Sequence variants of a minibinder against a Marinomonas cyclic nucleotide-binding protein

The starting design is a helical minibinder of 69 residues that rests its first and third helices against a cyclic nucleotide-binding domain-containing protein from Marinomonas.

Target sequence: METVLAVATQYDISPAHLKEGSIFGALSDPSIQFLLDEGVLHKVAKGDEVFSYGSKGGSFYAVLHGKLDFYKQHNDKKLRTRTVCFGEAIGFVSMIALHERVGSLCALEDSLLLEISSQLFSDFHDQHPFDFGILLMNLSRDMARTIRELSNALVEYDELEK

Starting design: SDEEDEEIDEELFDLFIEALVAARDGDEKKAEKIYDEIIELSKKLDPEMKAFFVALGNYVMGFGEEKNR

Backbone model:
Amino acid sequence: METVLAVATQYDISPAHLKEGSIFGALSDPSIQFLLDEGVLHKVAKGDEVFSYGSKGGSFYAVLHGKLDFYKQHNDKKLRTRTVCFGEAIGFVSMIALHERVGSLCALEDSLLLEISSQLFSDFHDQHPFDFGILLMNLSRDMARTIRELSNALVEYDELEK
Amino acid sequence: SDEEDEEIDEELFDLFIEALVAARDGDEKKAEKIYDEIIELSKKLDPEMKAFFVALGNYVMGFGEEKNR
């Protein structure tokens, strides 16, 4: 995973484009630009790992381009439980809950990520308080959807065991 | 039903985002109207989810007050 400057990327990362993504929806152009300026951009080659099971979870990542698979690990078992694409976020739960990564994130294709640290998340609240609220609602909605999807999958799994 | 609860949850998230946008833009009348819709719709939720969305509504209204100071 390689840290890059915004001017060095070939992808469209303008606020107007990013607003089409789930977590950036309804954010103002200045607030998106603040996140781009203060965050860390990463180029991730296909097959590269962004973070691993058991590592520190002090940041979350927004997908600006590409596609990544998240592999939940529990004991000696590993299962792909989520795929994240443009405008989606991953790793927010471990940052908020202050625990280590519960899985690994690997690029399925060449990808561009914006890393948002817990410090930047706090700075965003201070600089753009209404847009911080909007970002938090977008992230909370995505978490609620994920919980519902996993819960439904557990019910379906239980039906298969009967 | 789970489908009805899911539809209500999604509508509430959308309403909160709309309220925050209205407050950011200084349209306090629109933000207040949306807050009233949030309160009415939240009455259909389980007590835990109702408390969550009521707390968020109070947060949004508090932003409006602090911004105007």
């Amino acid at each position: 995973m390689e840290t890059v400057l915004a001017v060095a990327t070939q992808y469209d990362i303008s606020p107007a484009h990013l607003k089409e993504g789930s977590i950036f929806g309804a954010l103002s152009d200045p607030s998106i630009q603040f996140l781009l300026d203060e965050g860390v951009l990463h180029k991730v080659a296909k097959g590269d790992e962004v973070f691993s099971y058991g590592s520190k979870g002090g940041s979350f990542y927004a997908v600006l381009h590409g596609k990544l698979d998240f592999y939940k690990q529990h004991n000696d078992k590993k299962l792909r439980t989520r795929t994240v694409c443009f405008g989606e976020a991953i790793g927010f739960v471990s940052m908020i809950a202050l625990h280590e990564r519960v899985g690994s994130l690997c690029a399925l294709e060449d990808s561009l990520l914006l890393e948002i640290s817990s410090q930047l998340f706090s700075d965003f609240h201070d600089q753009h308080p209404f847009d911080f609220g909007i970002l938090l609602m977008n992230l909370s909605r995505d978490m609620a959807r994920t919980i519902r999807e996993l819960s439904n999958a557990l019910v379906e799994y239980d039906e298969l065991e009967k | 039903s789970d489908e009805e609860d899911e539809e209500i949850d999604e509508e509430l998230f959308d309403l909160f985002i709309e309220a925050l946008v209205a407050a950011r833009d200084g349209d306090e009348k629109k933000a207040e109207k949306i807050y009233d819709e949030i309160i009415e719709l939240s009455k259909k939720l389980d007590p835990e989810m109702k408390a969550f969305f009521v707390a968020l509504g109070n947060y949004v209204m508090g932003f409006g007050e602090e911004k105007n100071r």

Along the binder's first helix, acidic residues pair with target R141, R145 and R148, nonpolar residues cover the surface around target M137, and R24 reaches target A26 and D131. The third helix meets target P129, F130 and M137. All structures and outcomes here come from computational prediction and assessment of the interface, and none is measured. Each trial mutates the best design so far, called the parent.

1. The first trial changes D to E at position 9, where the aspartate on helix 1 forms a salt bridge with target R148. Predicted binding is improved, and the variant becomes the parent. The bridge persists, and binder D2 gains a backbone hydrogen bond to R148. The longer side chain may let the arginine serve both partners.

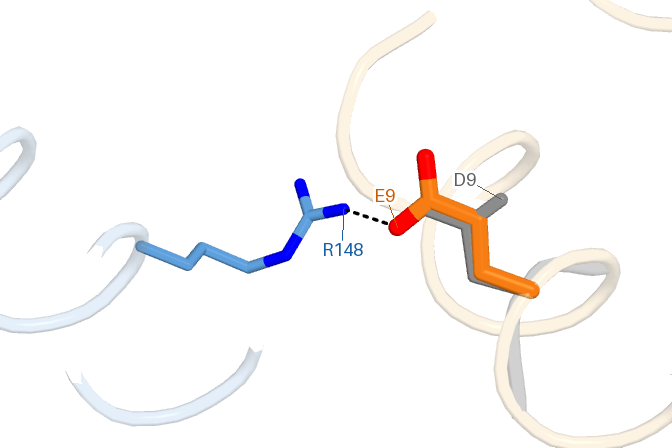
D to E at position 9 beside target R148, with the old side chain gray, the new one orange and target residues blue. These views use one predicted model apiece and draw its polar contacts as dashes; a bond that most other predictions lack is treated as absent in the text.

2. I to M at position 17 replaces a helix 1 residue lying against target M137. Computed binding goes down sharply. The binder cannot be placed reliably, so no contacts explain the loss, although flexible methionine may fill the site less well than branched isoleucine.

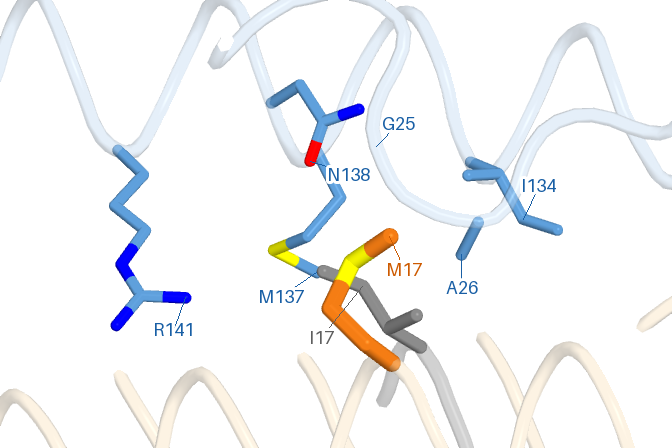
I to M at position 17, near target I134, M137 and N138.

3. This trial combines A to F at position 23 with R to D at position 24. Both old residues touch target F130, and the arginine also pairs with target D131 and hydrogen-bonds to the A26 backbone. The variant is expected to be a much weaker binder. Its placement is uncertain. Repulsion between the new aspartate and D131 is plausible, but neither mutation is isolated.

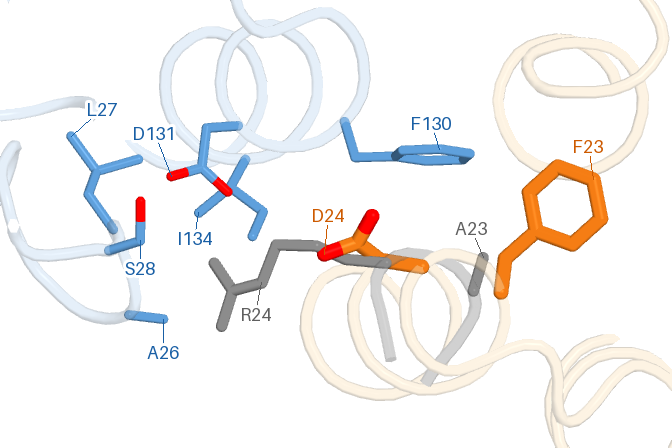
A to F at position 23 and R to D at position 24, near target A26, F130 and D131.

4. F to L at position 16 alters another helix 1 contact with target M137. The modelled interaction gets stronger, and the mutation is kept. Leucine still touches M137, while binder Y59 on helix 3 now meets target G133 and M137. The smaller side chain probably leaves room for the tyrosine.

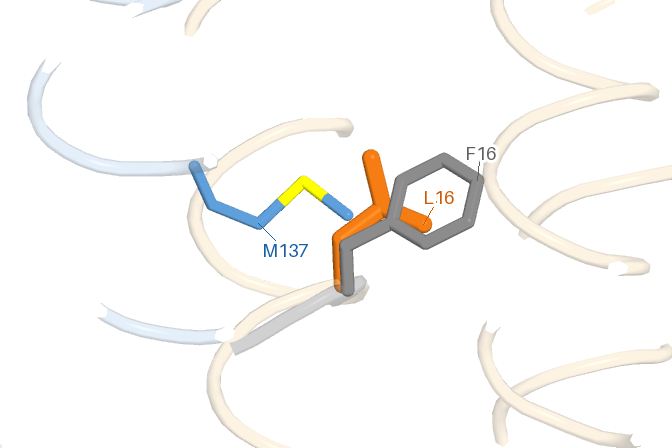
F to L at position 16, beside target M137.

5. The isoleucine against target M137 changes again, with I to W at position 17. Predicted binding is greatly reduced. No dependable complex emerges, and the indole may simply be too large for the site.

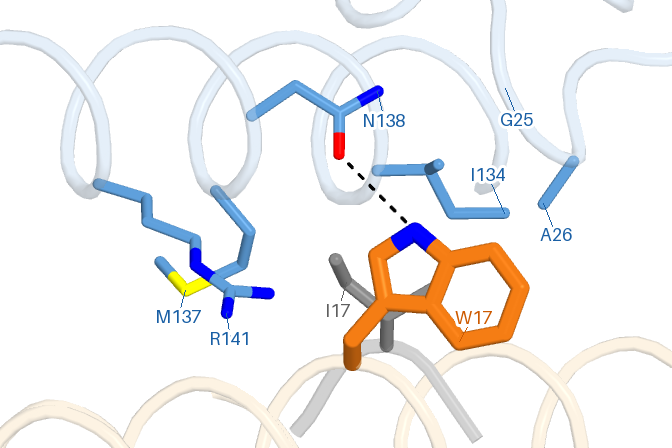
I to W at position 17, near target I134, M137 and R141.

6. I to Y at position 17 accompanies L to G at position 56, changing contacts with target M137 on both helices. The variant is predicted to bind far more weakly, and its arrangement is unresolved. Tyrosine could crowd the interface, while glycine removes a nonpolar side chain and could loosen helix 3.

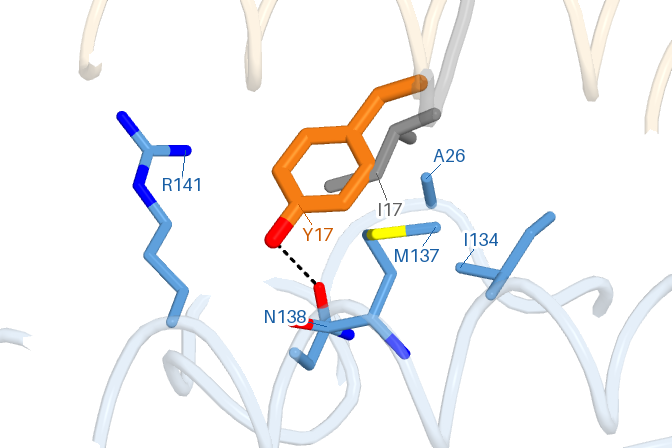
I to Y at position 17, near target I134, M137 and N138.

7. The mutations are D to W at position 2, which bonds with target R148, and F to R at position 13, which lies against target S140 and R141. Computed binding falls steeply, leaving no trustworthy contacts to inspect. Removing an acid and adding a positive charge both seem ill suited to this arginine-rich surface.

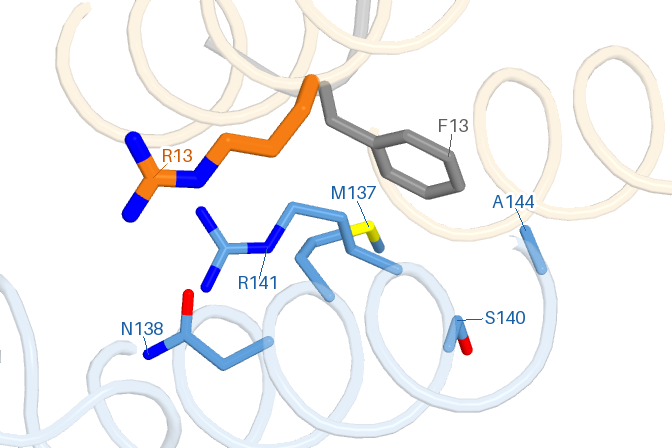
F to R at position 13, near target S140, R141 and A144.

8. E to D at position 10 shortens a residue that lies along target R141 and pairs with R141 and R145, while L to I at position 56 reshapes a contact with target M137. The modelled interaction gets weaker. The salt bridges and the M137 contact survive, and binder F13 gains contact with M137. However, the aspartate no longer lies along R141, and binder Y59 leaves target G133 and M137. Either loss could contribute.

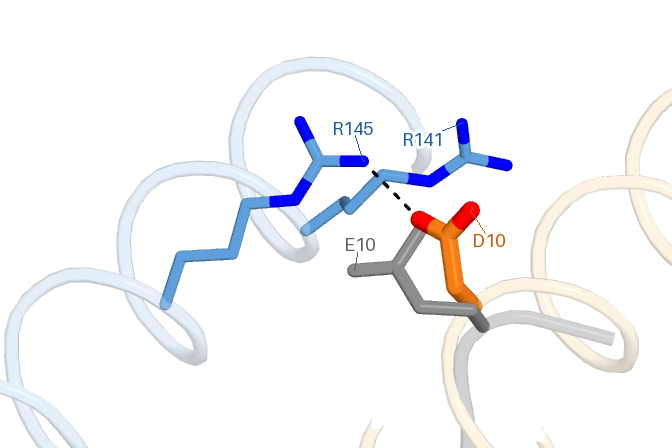
E to D at position 10, beside target R141 and R145.

9. L to D at position 16 replaces the leucine next to target M137. Predicted binding is reduced. Aspartate still reaches M137, but binder Y59 no longer does. A carboxylate probably pays a cost for shedding water beside this nonpolar side chain.

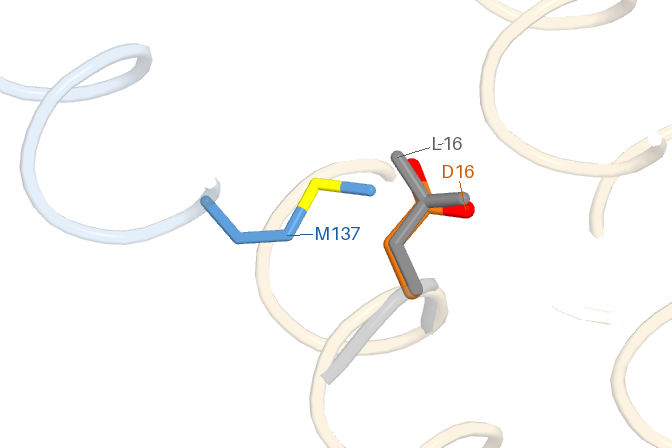
L to D at position 16, beside target M137.

10. R to Y at position 24 exchanges the residue that engages target A26, F130 and D131. A far weaker binder is expected, with no reliable position on the target. Tyrosine cannot reproduce the salt bridge, which suggests that the arginine's charge and reach matter here.

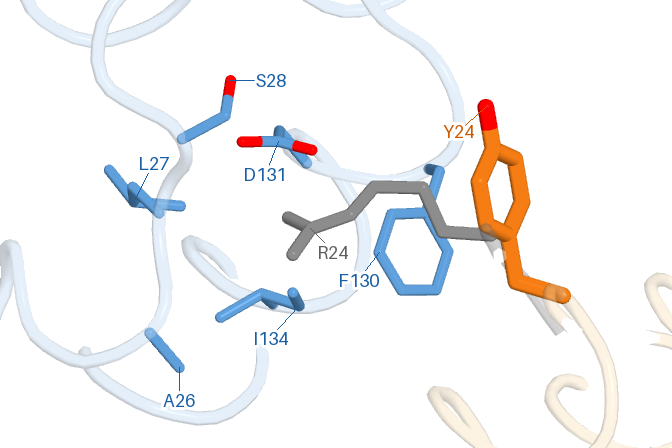
R to Y at position 24, near target A26, F130 and D131.

11. Two rings are replaced: F to H at position 13, against target S140 and R141, and F to L at position 63, on helix 3 against target P129 and F130. The modelled interaction becomes much weaker. The complex is too uncertain to interpret. Histidine's polarity may be unfavorable, but this trial cannot separate the mutations.

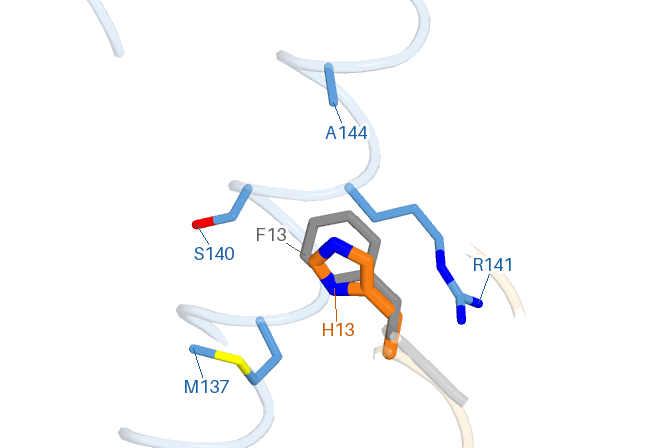
F to H at position 13, near target M137, S140 and R141.

12. E to W at position 10, the partner of target R141 and R145, comes with L to Y at position 56, beside target M137. Computed binding drops heavily, and no bound arrangement is convincing. Lost salt bridges or added bulk at either site could be responsible.

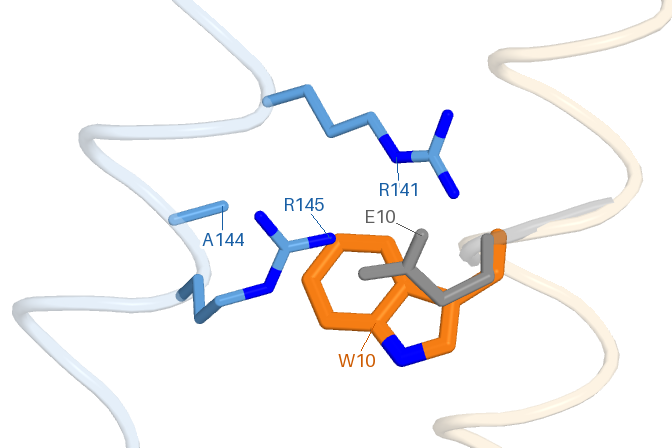
E to W at position 10, near target R141, A144 and R145.

13. A to L at position 23 is paired with F to I at position 63. The alanine touches target F130, and the phenylalanine touches both P129 and F130. The variant is predicted to bind much more tightly and becomes the parent. Both sites keep their partners, binder L20 gains target F130, and binder F13 gains target M137, although binder E10 loses its salt bridge to target R141. Together, the mutations may distribute nonpolar bulk more snugly around F130.

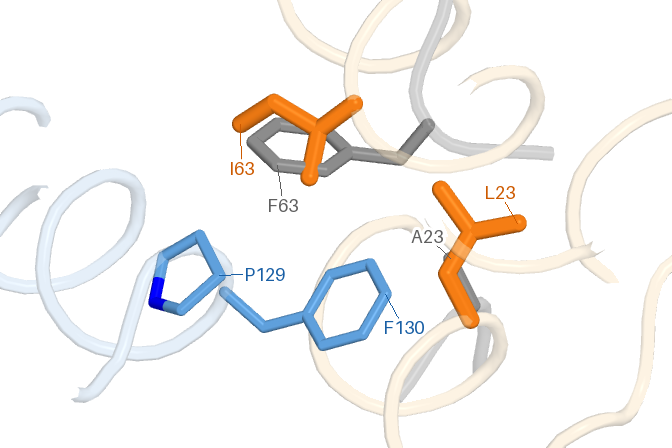
A to L at position 23 and F to I at position 63, beside target P129 and F130.

14. I to L at position 63 and K to V at position 67 alter two helix 3 residues that contact target P129 and F130. Computed binding goes up, and both mutations are carried forward. The partners are unchanged, so contacts alone do not explain the gain, though valine may suit this nonpolar patch better than lysine. Leucine's acceptance here hints that histidine was the greater problem in trial 11, albeit in a different parent.

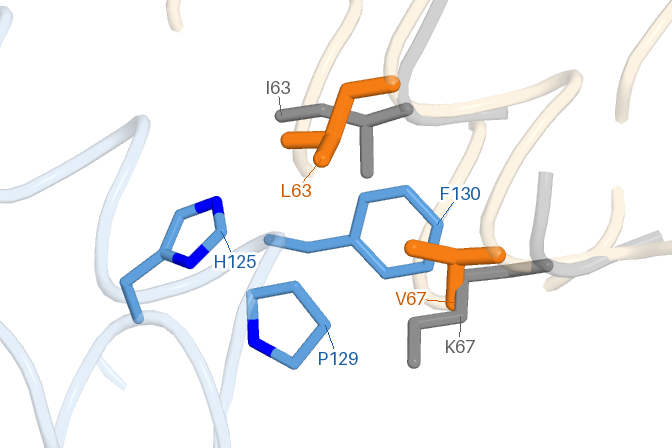
I to L at position 63 and K to V at position 67, near target H125, P129 and F130.

15. Y to I at position 59 replaces the ring lying over target G133 and M137. Predicted binding is markedly reduced. Isoleucine makes no consistent contact with the target, probably because it is too short to reach the surface that the glycine leaves open.

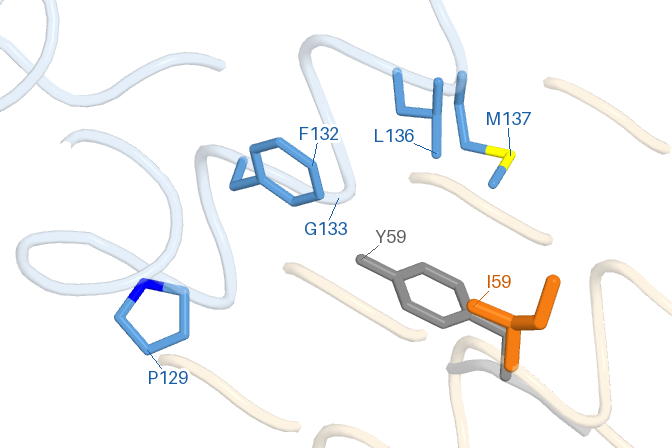
Y to I at position 59, near target G133, L136 and M137.

16. This trial makes E to Q at position 10, which touches target R141 and pairs with R145, and L to Q at position 63, which covers target P129 and F130. The result is expected to be a much weaker binder. Binder Q10 touches both arginines but offers R145 a hydrogen bond in place of the salt bridge, and binder Q63 loses P129. Elsewhere, binder D14 loses its bridge to R141, while binder R24 adds close contact with target D131. Weaker charge pairing and added polarity at a nonpolar patch may both contribute.

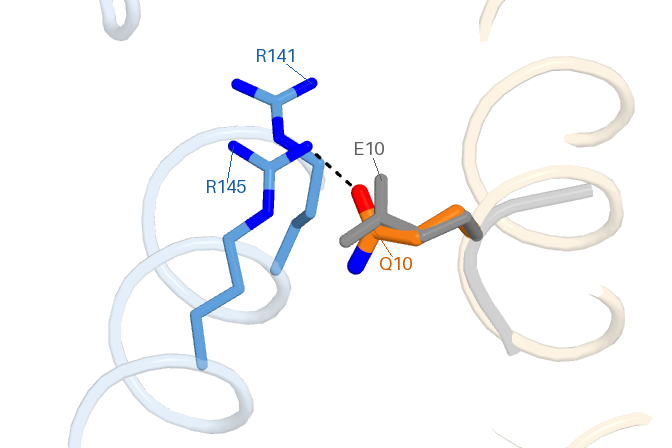
E to Q at position 10, beside target R141 and R145.

17. F to Q at position 13 replaces the ring against target S140 and R141. The modelled interaction weakens greatly. Glutamine touches and hydrogen-bonds to R141 but leaves S140. Binder D2 also loses its salt bridge to target R148, binder E10 its contact with R141, and binder Y59 its contact with target G133. The ring apparently helps seat the wider interface in a way that a hydrogen bond cannot.

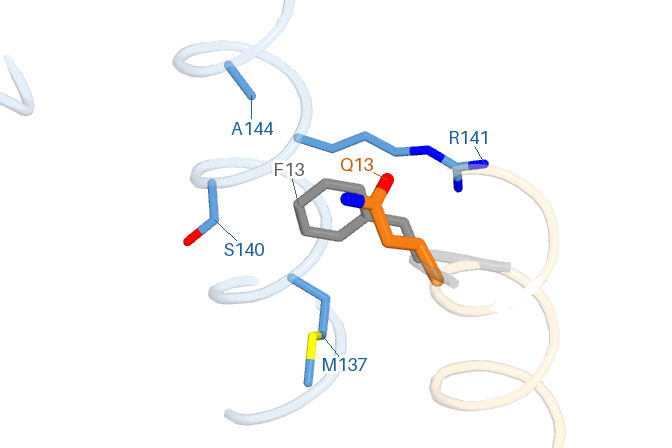
F to Q at position 13, near target S140, R141 and A144.

The best design is that of trial 14, which is predicted to bind far more tightly than the start. It carries the new binder residues E9, L16, L23, L63 and V67.

Final design: SDEEDEEIEEELFDLLIEALVALRDGDEKKAEKIYDEIIELSKKLDPEMKAFFVALGNYVMGLGEEVNR

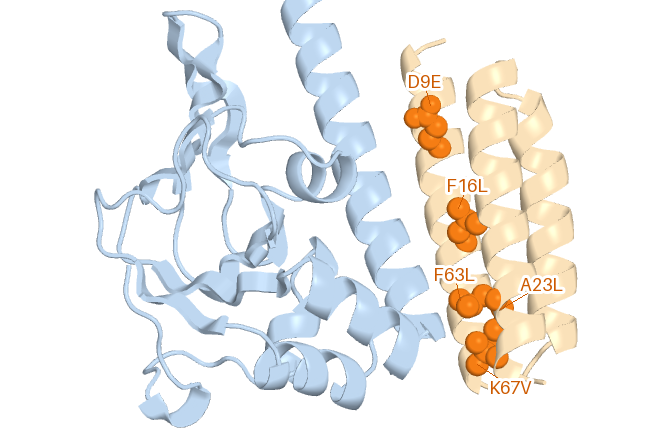
The final complex, with the target pale blue, the binder pale orange and side chains that differ from the start as orange spheres.

The predictions favor a nonpolar center flanked by complementary charges. Around target G133 to R141, they prefer binder F13, L16, I17 and Y59, with L56 retained. Around target P129 and F130, they favor aliphatic side chains at binder positions 23, 63 and 67, although these were changed only in pairs. Binder acids, including E9 and E10, should face the target's arginines, and binder R24 should remain opposite target A26 and D131. The changes to avoid are methionine or large rings at position 17, polar residues at 13, 16 and probably 63, a shorter side chain at 59, and removal of the flanking charges.